Q: The target is an acyl carrier protein from Kineosporia, possibly a single domain of it, and the binder is a 93-residue minibinder.

Target: MTRDQIFATVVEFATSVGDQVSGQTIALDDTPLSVHGLSSMGLLQLFTQLEDHFGIRISDGDGLRAGSALDVVDLVERKLGARAGETS

Starting design: SRYYPKFTEEEIRIVEKILEKFRGQEEIRQLLFRILFENDYTDEEQDRIVRLLYEASEKISSPEEMLRLLKEILEKARTVEERLEILERYANQ

Backbone model:
């Protein structure tokens, strides 16, 4: 799974969770997702969708640290790498 | 840099302690996140809210009482000062 594929999934899920979020404006950078219109409930829903889609666990501490698209992509990439180490 | 951190590492550690005490209580987790994210706190207000949540949680032994606290904050408080007042009452019991 590439970072570009992870980012595309994050943008897709962020725009689908019901907030006034435009995926066209979200870049892979440290801009807070709240600036793009993602609410706190939207952020929790985003994490749930990412957990289900990628088969990973996102802790509460992970959620409190991951405020930007870059943070979320880095988080998912880290979790996928750790999970691969566990199953191989 | 455009990064704007929402929570300090100490604040995160404190929230993690609260949620570990009520591990498996999904409604508590959801309401706590709503309280933390769905208000425009200054940095100072955020620190006070997080620390008072911890102090109140230390006085609460049941998930039911914790849910009552969190619901009271969301349903009855209209200002950050009112949230702090509710939290102080529970922390000082």
């Amino acid at each position: 799974m590439t970072r570009d594929q992870i980012f595309a999934t994050v943008v897709e899920f962020a725009t689908s969770v019901g907030d006034q979020v435009s995926g066209q404006t979200i870049a892979l950078d440290d801009t807070p997702l709240s600036v793009h219109g993602l609410s706190s409930m939207g952020l929790l829903q985003l994490f749930t969708q990412l957990e289900d889609h990628f088969g990973i666990r996102i802790s509460d501490g992970d959620g409190l640290r991951a405020g930007s698209a870059l943070d979320v992509v880095d988080l998912v990439e880290r979790k996928l790498g750790a999970r691969a180490g566990e199953t191989s | 840099s455009r990064y704007y951190p929402k929570f300090t590492e100490e604040e995160i550690r404190i929230v993690e302690k609260i949620l570990e005490k009520f591990r498996g209580q999904e409604e508590i987790r959801q309401l706590l996140f709503r309280i933390l994210f769905e208000n425009d706190y200054t940095d100072e207000e955020q620190d006070r809210i997080v620390r008072l949540l911890y102090e109140a949680s230390e006085k609460i032994s049941s998930p039911e009482e914790m849910l009552r606290l969190l619901k009271e904050i969301l349903e009855k408080a209209r200002t950050v000062e009112e949230r702090l007042e509710i939290l102080e009452r529970y922390a000082n019991q």

How does the binder sit?

A: Every structure here is a model, and every verdict on binding is a prediction drawn from the modeled interface. The binder's F7, I12, V15, F33 and F37 gather around the target's L64. From helix 1, E9 forms a salt bridge with the target's R65, E16 hydrogen-bonds to the backbone of G61, and L19 rests on D60. From helix 2, R29 pairs with the target's D60 and R34 lies against M41. In the binder's loops, Y4 meets the target's P32 and E38 hydrogen-bonds to its S40.

Q: What do the substitutions Y3F and F33W do to the binder?

A: They are predicted to be very helpful, and this design becomes the running best. F33 lies against the target's L44, D60 and L64. The larger tryptophan keeps L44 and L64, reaches F47 and G63, and hydrogen-bonds to D60, which phenylalanine cannot do. F3, in the opening loop, only grazes the target. W33 looks the likelier cause, though this design cannot separate them.

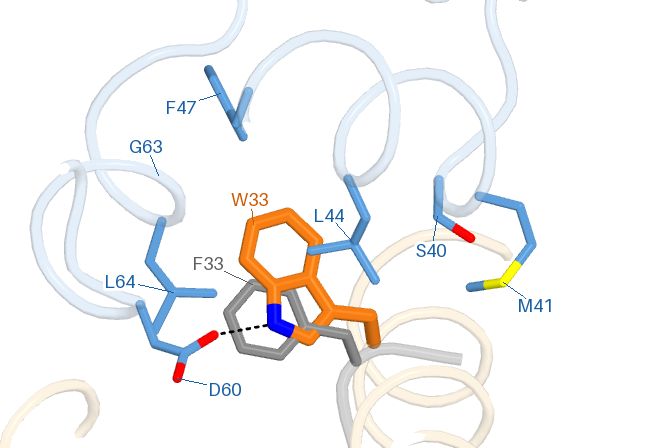
F33W by the target's L44, F47, D60, G63 and L64, with the old side chain gray, the new one orange and target residues blue. Each close-up shows one of several predicted models, with close polar atoms joined by dashes; the text counts only contacts that most of the models share.

Q: What about R34K, in helix 2?

A: It is predicted to be harmless, with no real gain, so R34 stays. Arginine leans on the target's M41, while lysine only brushes S40. That particular contact with M41 seems dispensable.

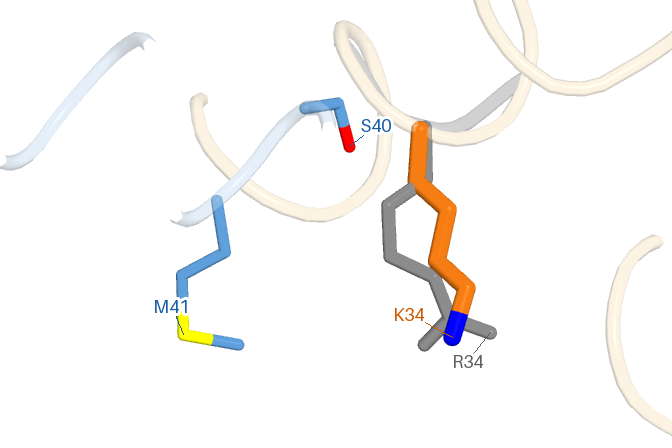
R34K with the target's S40 and M41.

Q: How do Q30G and E38N fare?

A: The pair is predicted to be harmful. Glycine removes the side chain that lies on the target's M41 and tends to weaken a helix. N38 loses glutamate's hydrogen bonds to the target's S40, including its backbone. The binder's E16 also loses its bond to the target's G61, and a new contact between F3 and the target's V35 evidently does not compensate.

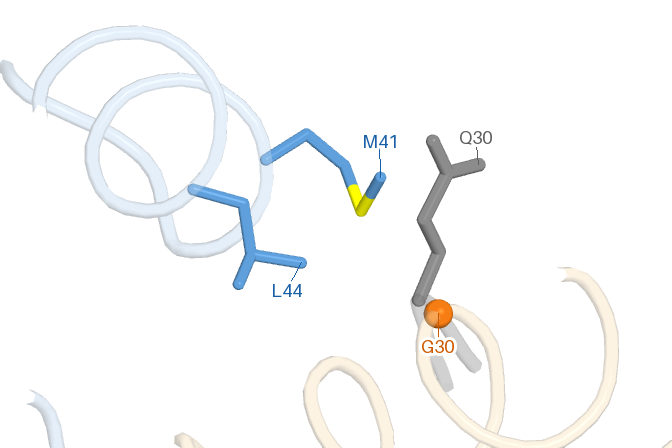
Q30G with the target's M41 and L44.

Q: And S1T with L19H?

A: This design is predicted to be very harmful. Histidine adds a hydrogen bond to the target's D60, where leucine simply packs, but W33 loses its own bond to D60. T1 gives up a faint touch on the target's V35, and Y4 shifts from the target's P32 toward S34 and L38. A new hydrogen bond may be worth little if it displaces another.

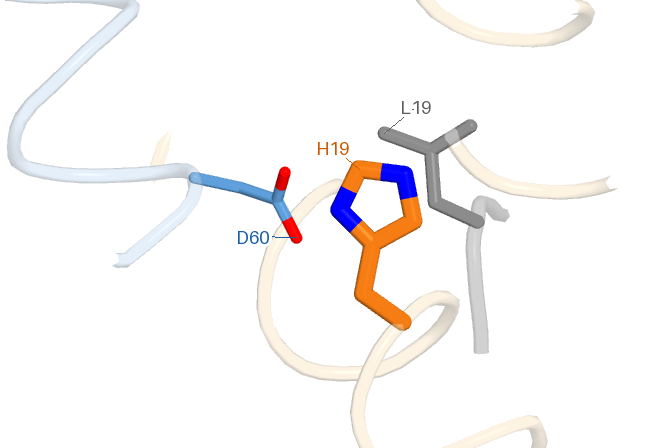
L19H with the target's D60.

Q: What happens with E9K, F37Y and E38R?

A: Together they are predicted to be very harmful. Both charge reversals erase contacts: K9 cannot pair with the target's positive R65, and R38 no longer holds S40. Y37 stays on the target's S40 but trades L64 for L43. Any of these could contribute.

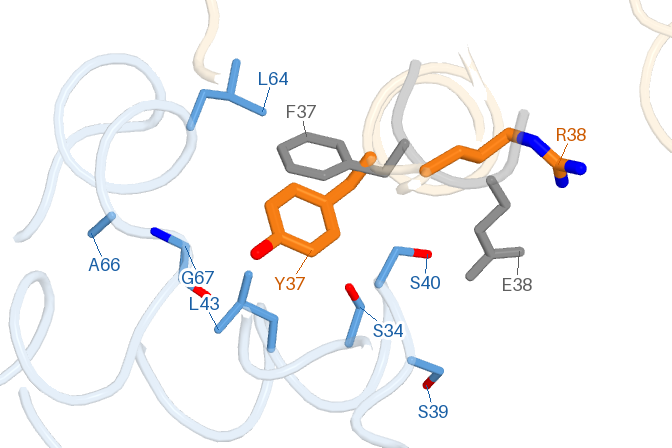
F37Y and E38R by the target's S39, S40, L43 and L64.

Q: How about Y4L alone?

A: The prediction is that it is harmful. In the running best, this loop tyrosine spreads across the target's P32, L43, A66 and G67 and hydrogen-bonds to the backbone of G63. Leucine, shorter and lacking a hydroxyl, keeps only P32. W33 picks up the target's L43, apparently too little in return.

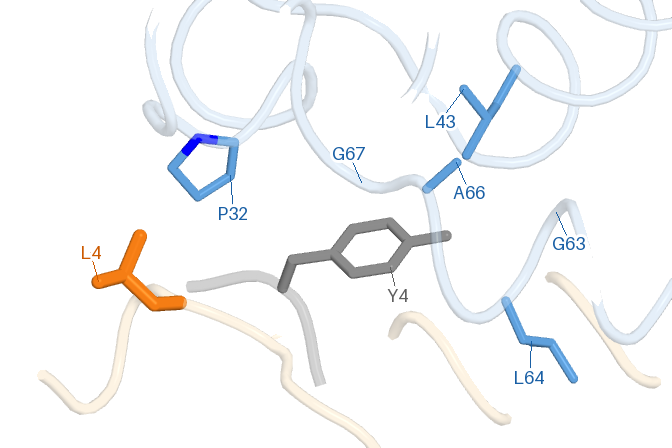
Y4L with the target's P32, L43, G63, A66 and G67.

Q: What comes of L32I, E38D and Y54F?

A: They are predicted to be helpful, and all three enter the running best. D38 keeps the hydrogen bonds to the target's S40 and its backbone, and a shorter acid may lose less freedom in making them. Positions 32 and 54, in the binder's helices 2 and 3, have no lasting target contact before or after. The contacts do not establish where the gain arises.

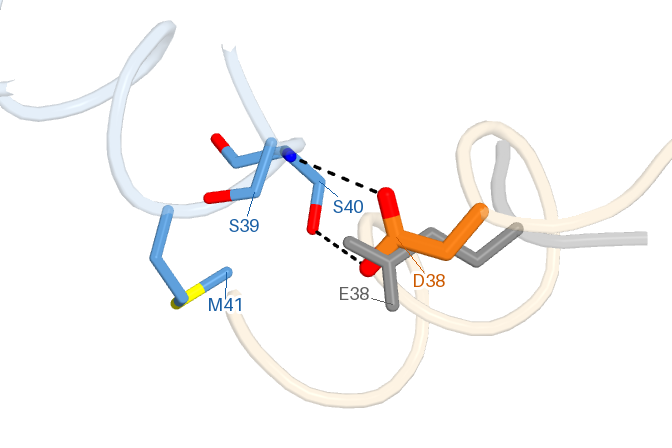
E38D with the target's S39, S40 and M41.

Q: What does E9Y do?

A: It is predicted to be very harmful. Tyrosine still lies against the target's R65, but the salt bridge is gone. Since nothing else is substituted, this suggests that R65 needs an opposite charge more than a ring to rest on.

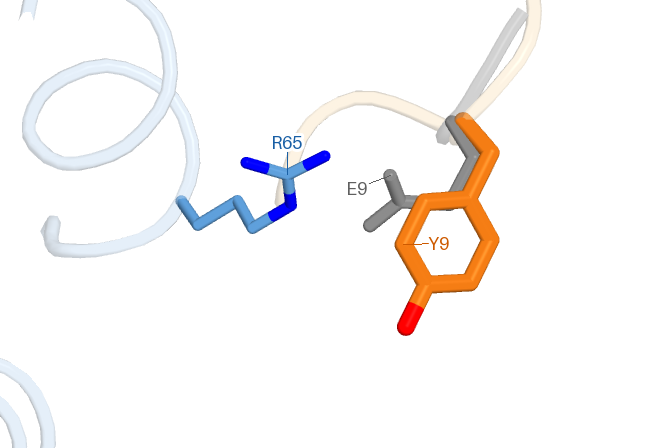
E9Y with the target's R65.

Q: And K6E, F7T and Q30M together?

A: The combination is predicted to be harmful. Small, polar T7 loses phenylalanine's contact with the target's L64, and M30 leaves M41 to graze L44. Position 6 stays clear of the target. Elsewhere, E16 gains a salt bridge to the target's R65, but W33, while reaching S40, loses F47 and its bond to D60, and F37 comes off S40. The cost may lie partly in those indirect changes.

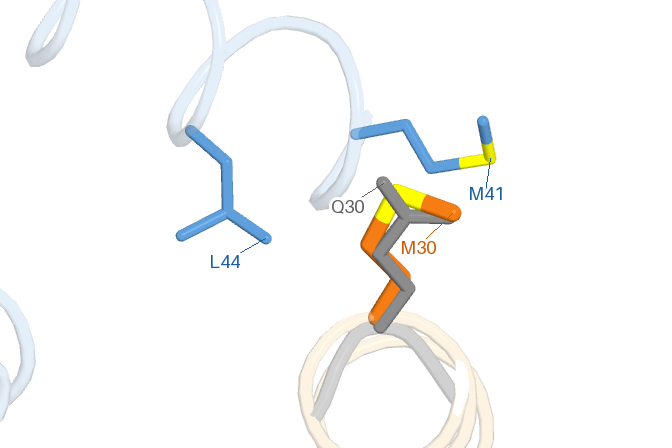
Q30M with the target's M41 and L44.

Q: How does the binder take E16Q with F37A?

A: These are predicted to be very harmful, and no reliable bound arrangement emerges. In the running best, E16 rests on the target's G61 and F37 covers S40, L43 and L64. Removing a charge and nearly all of a hydrophobic side chain may be too much at once, but the blame cannot be divided.

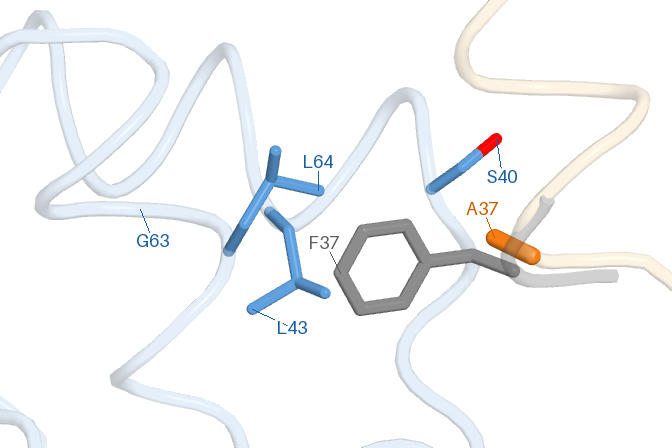
F37A, laid onto the earlier design's pose, with the target's S40, L43, G63 and L64.

Q: What about R2M, Y4K and L19K?

A: The trio is predicted to be very harmful. K19 forms a salt bridge with the target's D60, yet W33 loses its hydrogen bond there while gaining L43. As with histidine, a polar residue at 19 may compete for D60. K4 makes no lasting contact, though Y4 only skims the target's P32 in this running best, and M2 merely brushes the target's D30.

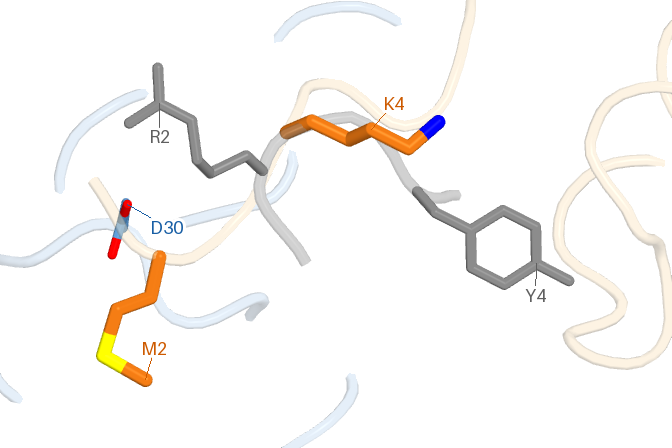
Y4K and R2M with the target's D30, the old binder laid onto the new pose.

Q: What is the effect of F7Y?

A: Harmless is the prediction, and with no gain F7 stays. Adding the hydroxyl costs this loop residue its steady contact with the target's L64, so that contact appears to matter little by itself.

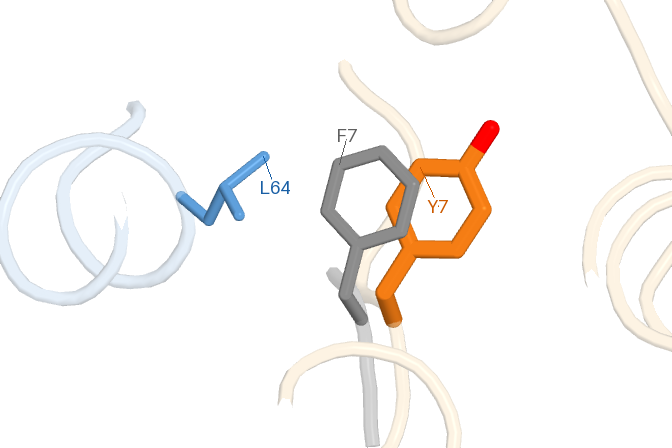
F7Y with the target's L64.

Q: And E9Y combined with L19H?

A: Very harmful, the prediction says, with no trustworthy placement of the binder. The substitutions remove the acid that pairs with the target's R65 and the leucine that rests on D60. E9Y is costly alone, so histidine's share is unknown.

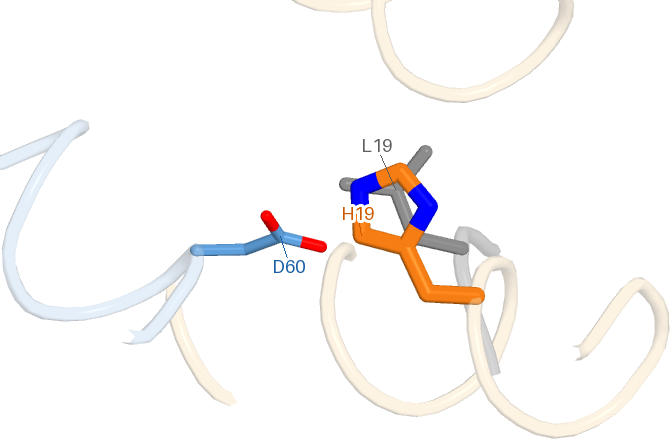
L19H with the target's D60.

Q: How does I12L fare?

A: It is predicted to be harmful. Both residues pack from helix 1 against the target's L64 and R65, so the contacts do not explain the drop. Isoleucine's branch near the backbone may simply fit more closely.

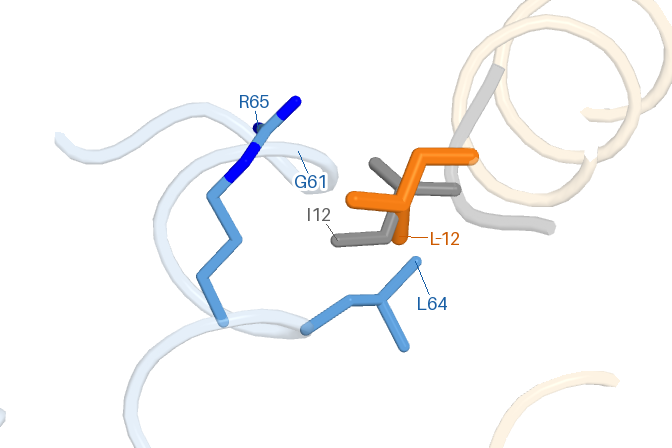
I12L with the target's G61, L64 and R65.

Q: What do W33Y and D38N do?

A: They are predicted to be very harmful. Tyrosine keeps the target's L44 and L64 and still hydrogen-bonds to D60, but no longer reaches F47 or G63. N38 loses the bonds to the target's S40 despite being about aspartate's size, which suggests that the negative charge matters. Neither substitution is isolated here.

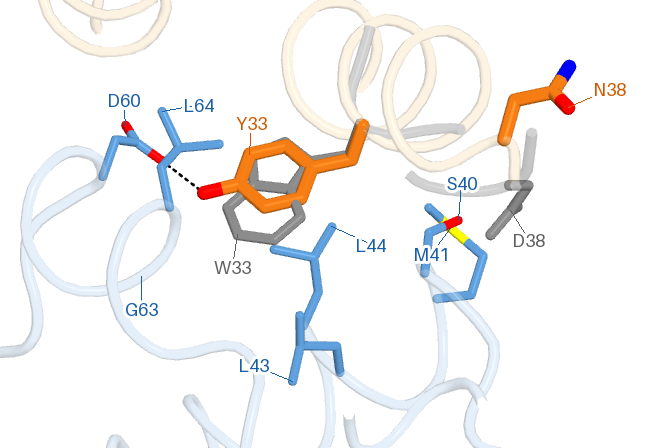
W33Y and D38N by the target's S40, L44, D60, G63 and L64.

Q: How about E16K with R34Q?

A: This pairing is predicted to be very harmful, and the binder's position becomes uncertain. E16 ordinarily lies on the target's G61, and R34 on M41. A lysine at 16 might be repelled by the target's nearby R65, but R34Q could also contribute.

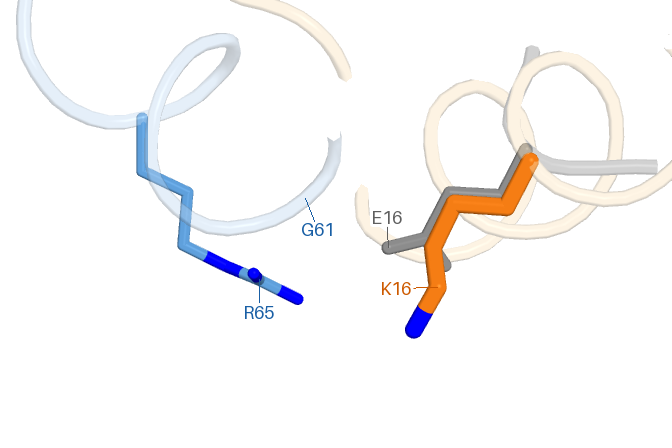
E16K with the target's G61 and R65.

Q: What happens with W33F on its own?

A: Returning to phenylalanine is predicted to be very harmful. It keeps the target's L44 and L64 but loses F47, G63 and the hydrogen bond to D60. This isolates tryptophan's value, which probably comes from combining a broad ring with an NH donor.

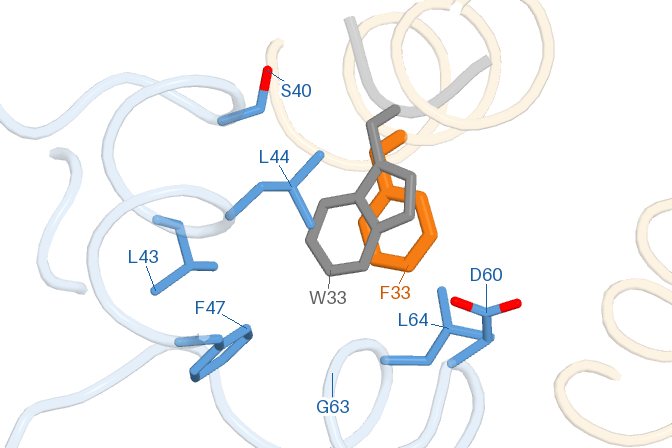
W33F with the target's L44, F47, D60, G63 and L64.

Q: And F37V?

A: It is predicted to be very helpful, and joins the running best. Valine gives up the target's L43 and L64 and keeps only S40, while the neighboring D38 now packs against S40 too. Lost contacts alone cannot explain a gain, but the smaller side chain may relieve crowding and let the end of helix 2 settle closer.

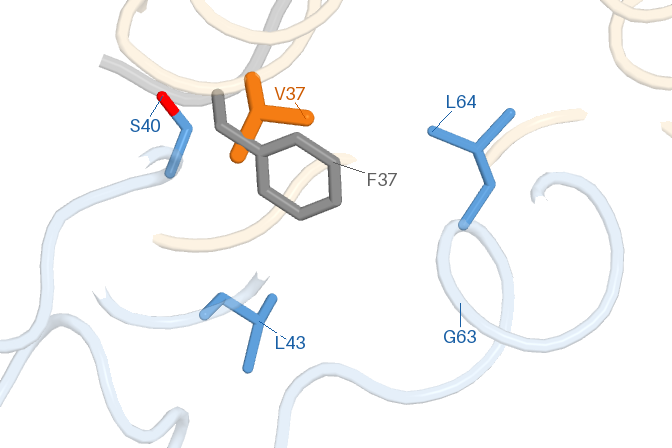
F37V with the target's S40, L43, G63 and L64.

Q: What comes of F3Y, W33F and K71R?

A: The set is predicted to be harmful. F33 again loses the target's F47 and the hydrogen bond to D60. Y3 only grazes the target's P32, whereas F3 bonds through its backbone to S34. Position 71, in helix 4, makes no lasting contact either way. The binder's Q30 gains the target's L44, and R29 stops packing on D60. The result agrees with W33F alone, though the other substitutions may play a part.

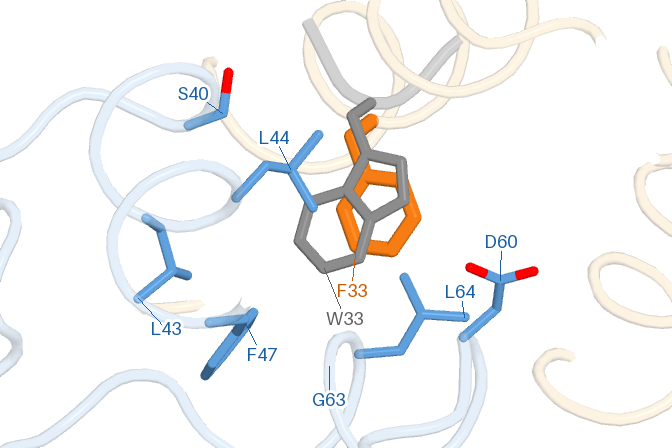
W33F with the target's L44, F47, D60, G63 and L64.

Q: Which design is best overall?

A: The one carrying Y3F, L32I, F33W, F37V, E38D and Y54F. It is predicted to bind far better than the start, and its interface is modeled with confidence.

Final design: SRFYPKFTEEEIRIVEKILEKFRGQEEIRQLIWRILVDNDYTDEEQDRIVRLLFEASEKISSPEEMLRLLKEILEKARTVEERLEILERYANQ

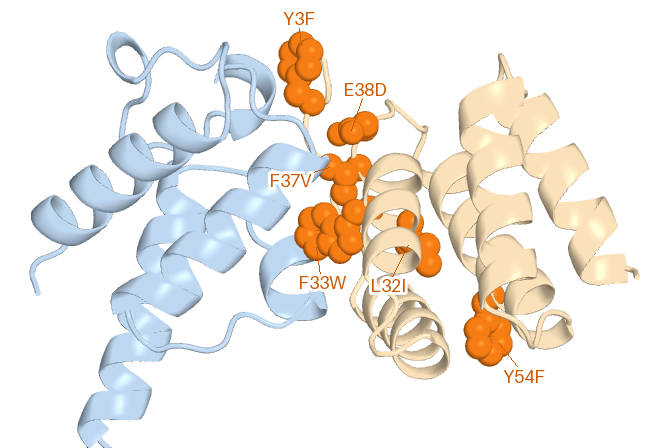
The whole final complex, with the target pale blue, the binder pale orange and the side chains that differ from the start as orange spheres.

Q: What does this target want from a binder?

A: The predictions favor tryptophan at binder position 33, spanning the target's L44, F47, G63 and L64 and hydrogen-bonding to D60. They favor an acid at 9 to pair with the target's R65, isoleucine at 12 against L64 and R65, and tyrosine at 4 across the patch from P32 to G67. Beside the target's S40, they prefer valine to phenylalanine at 37, followed by an acid at 38, although the evidence for that acid comes from combined substitutions.

The binder's V15 and R29 also sit in the interface but are never varied. Conservative swaps at 7 and 34 appear tolerated.

The predictions argue against a smaller ring at 33, losing the charge at 9, and leucine at 4 or 12. Less certainly, since these never appear alone, they discourage replacing E16 or Q30, asparagine or arginine at 38, alanine or tyrosine at 37, and polar residues at 19 that may draw the target's D60 away from W33.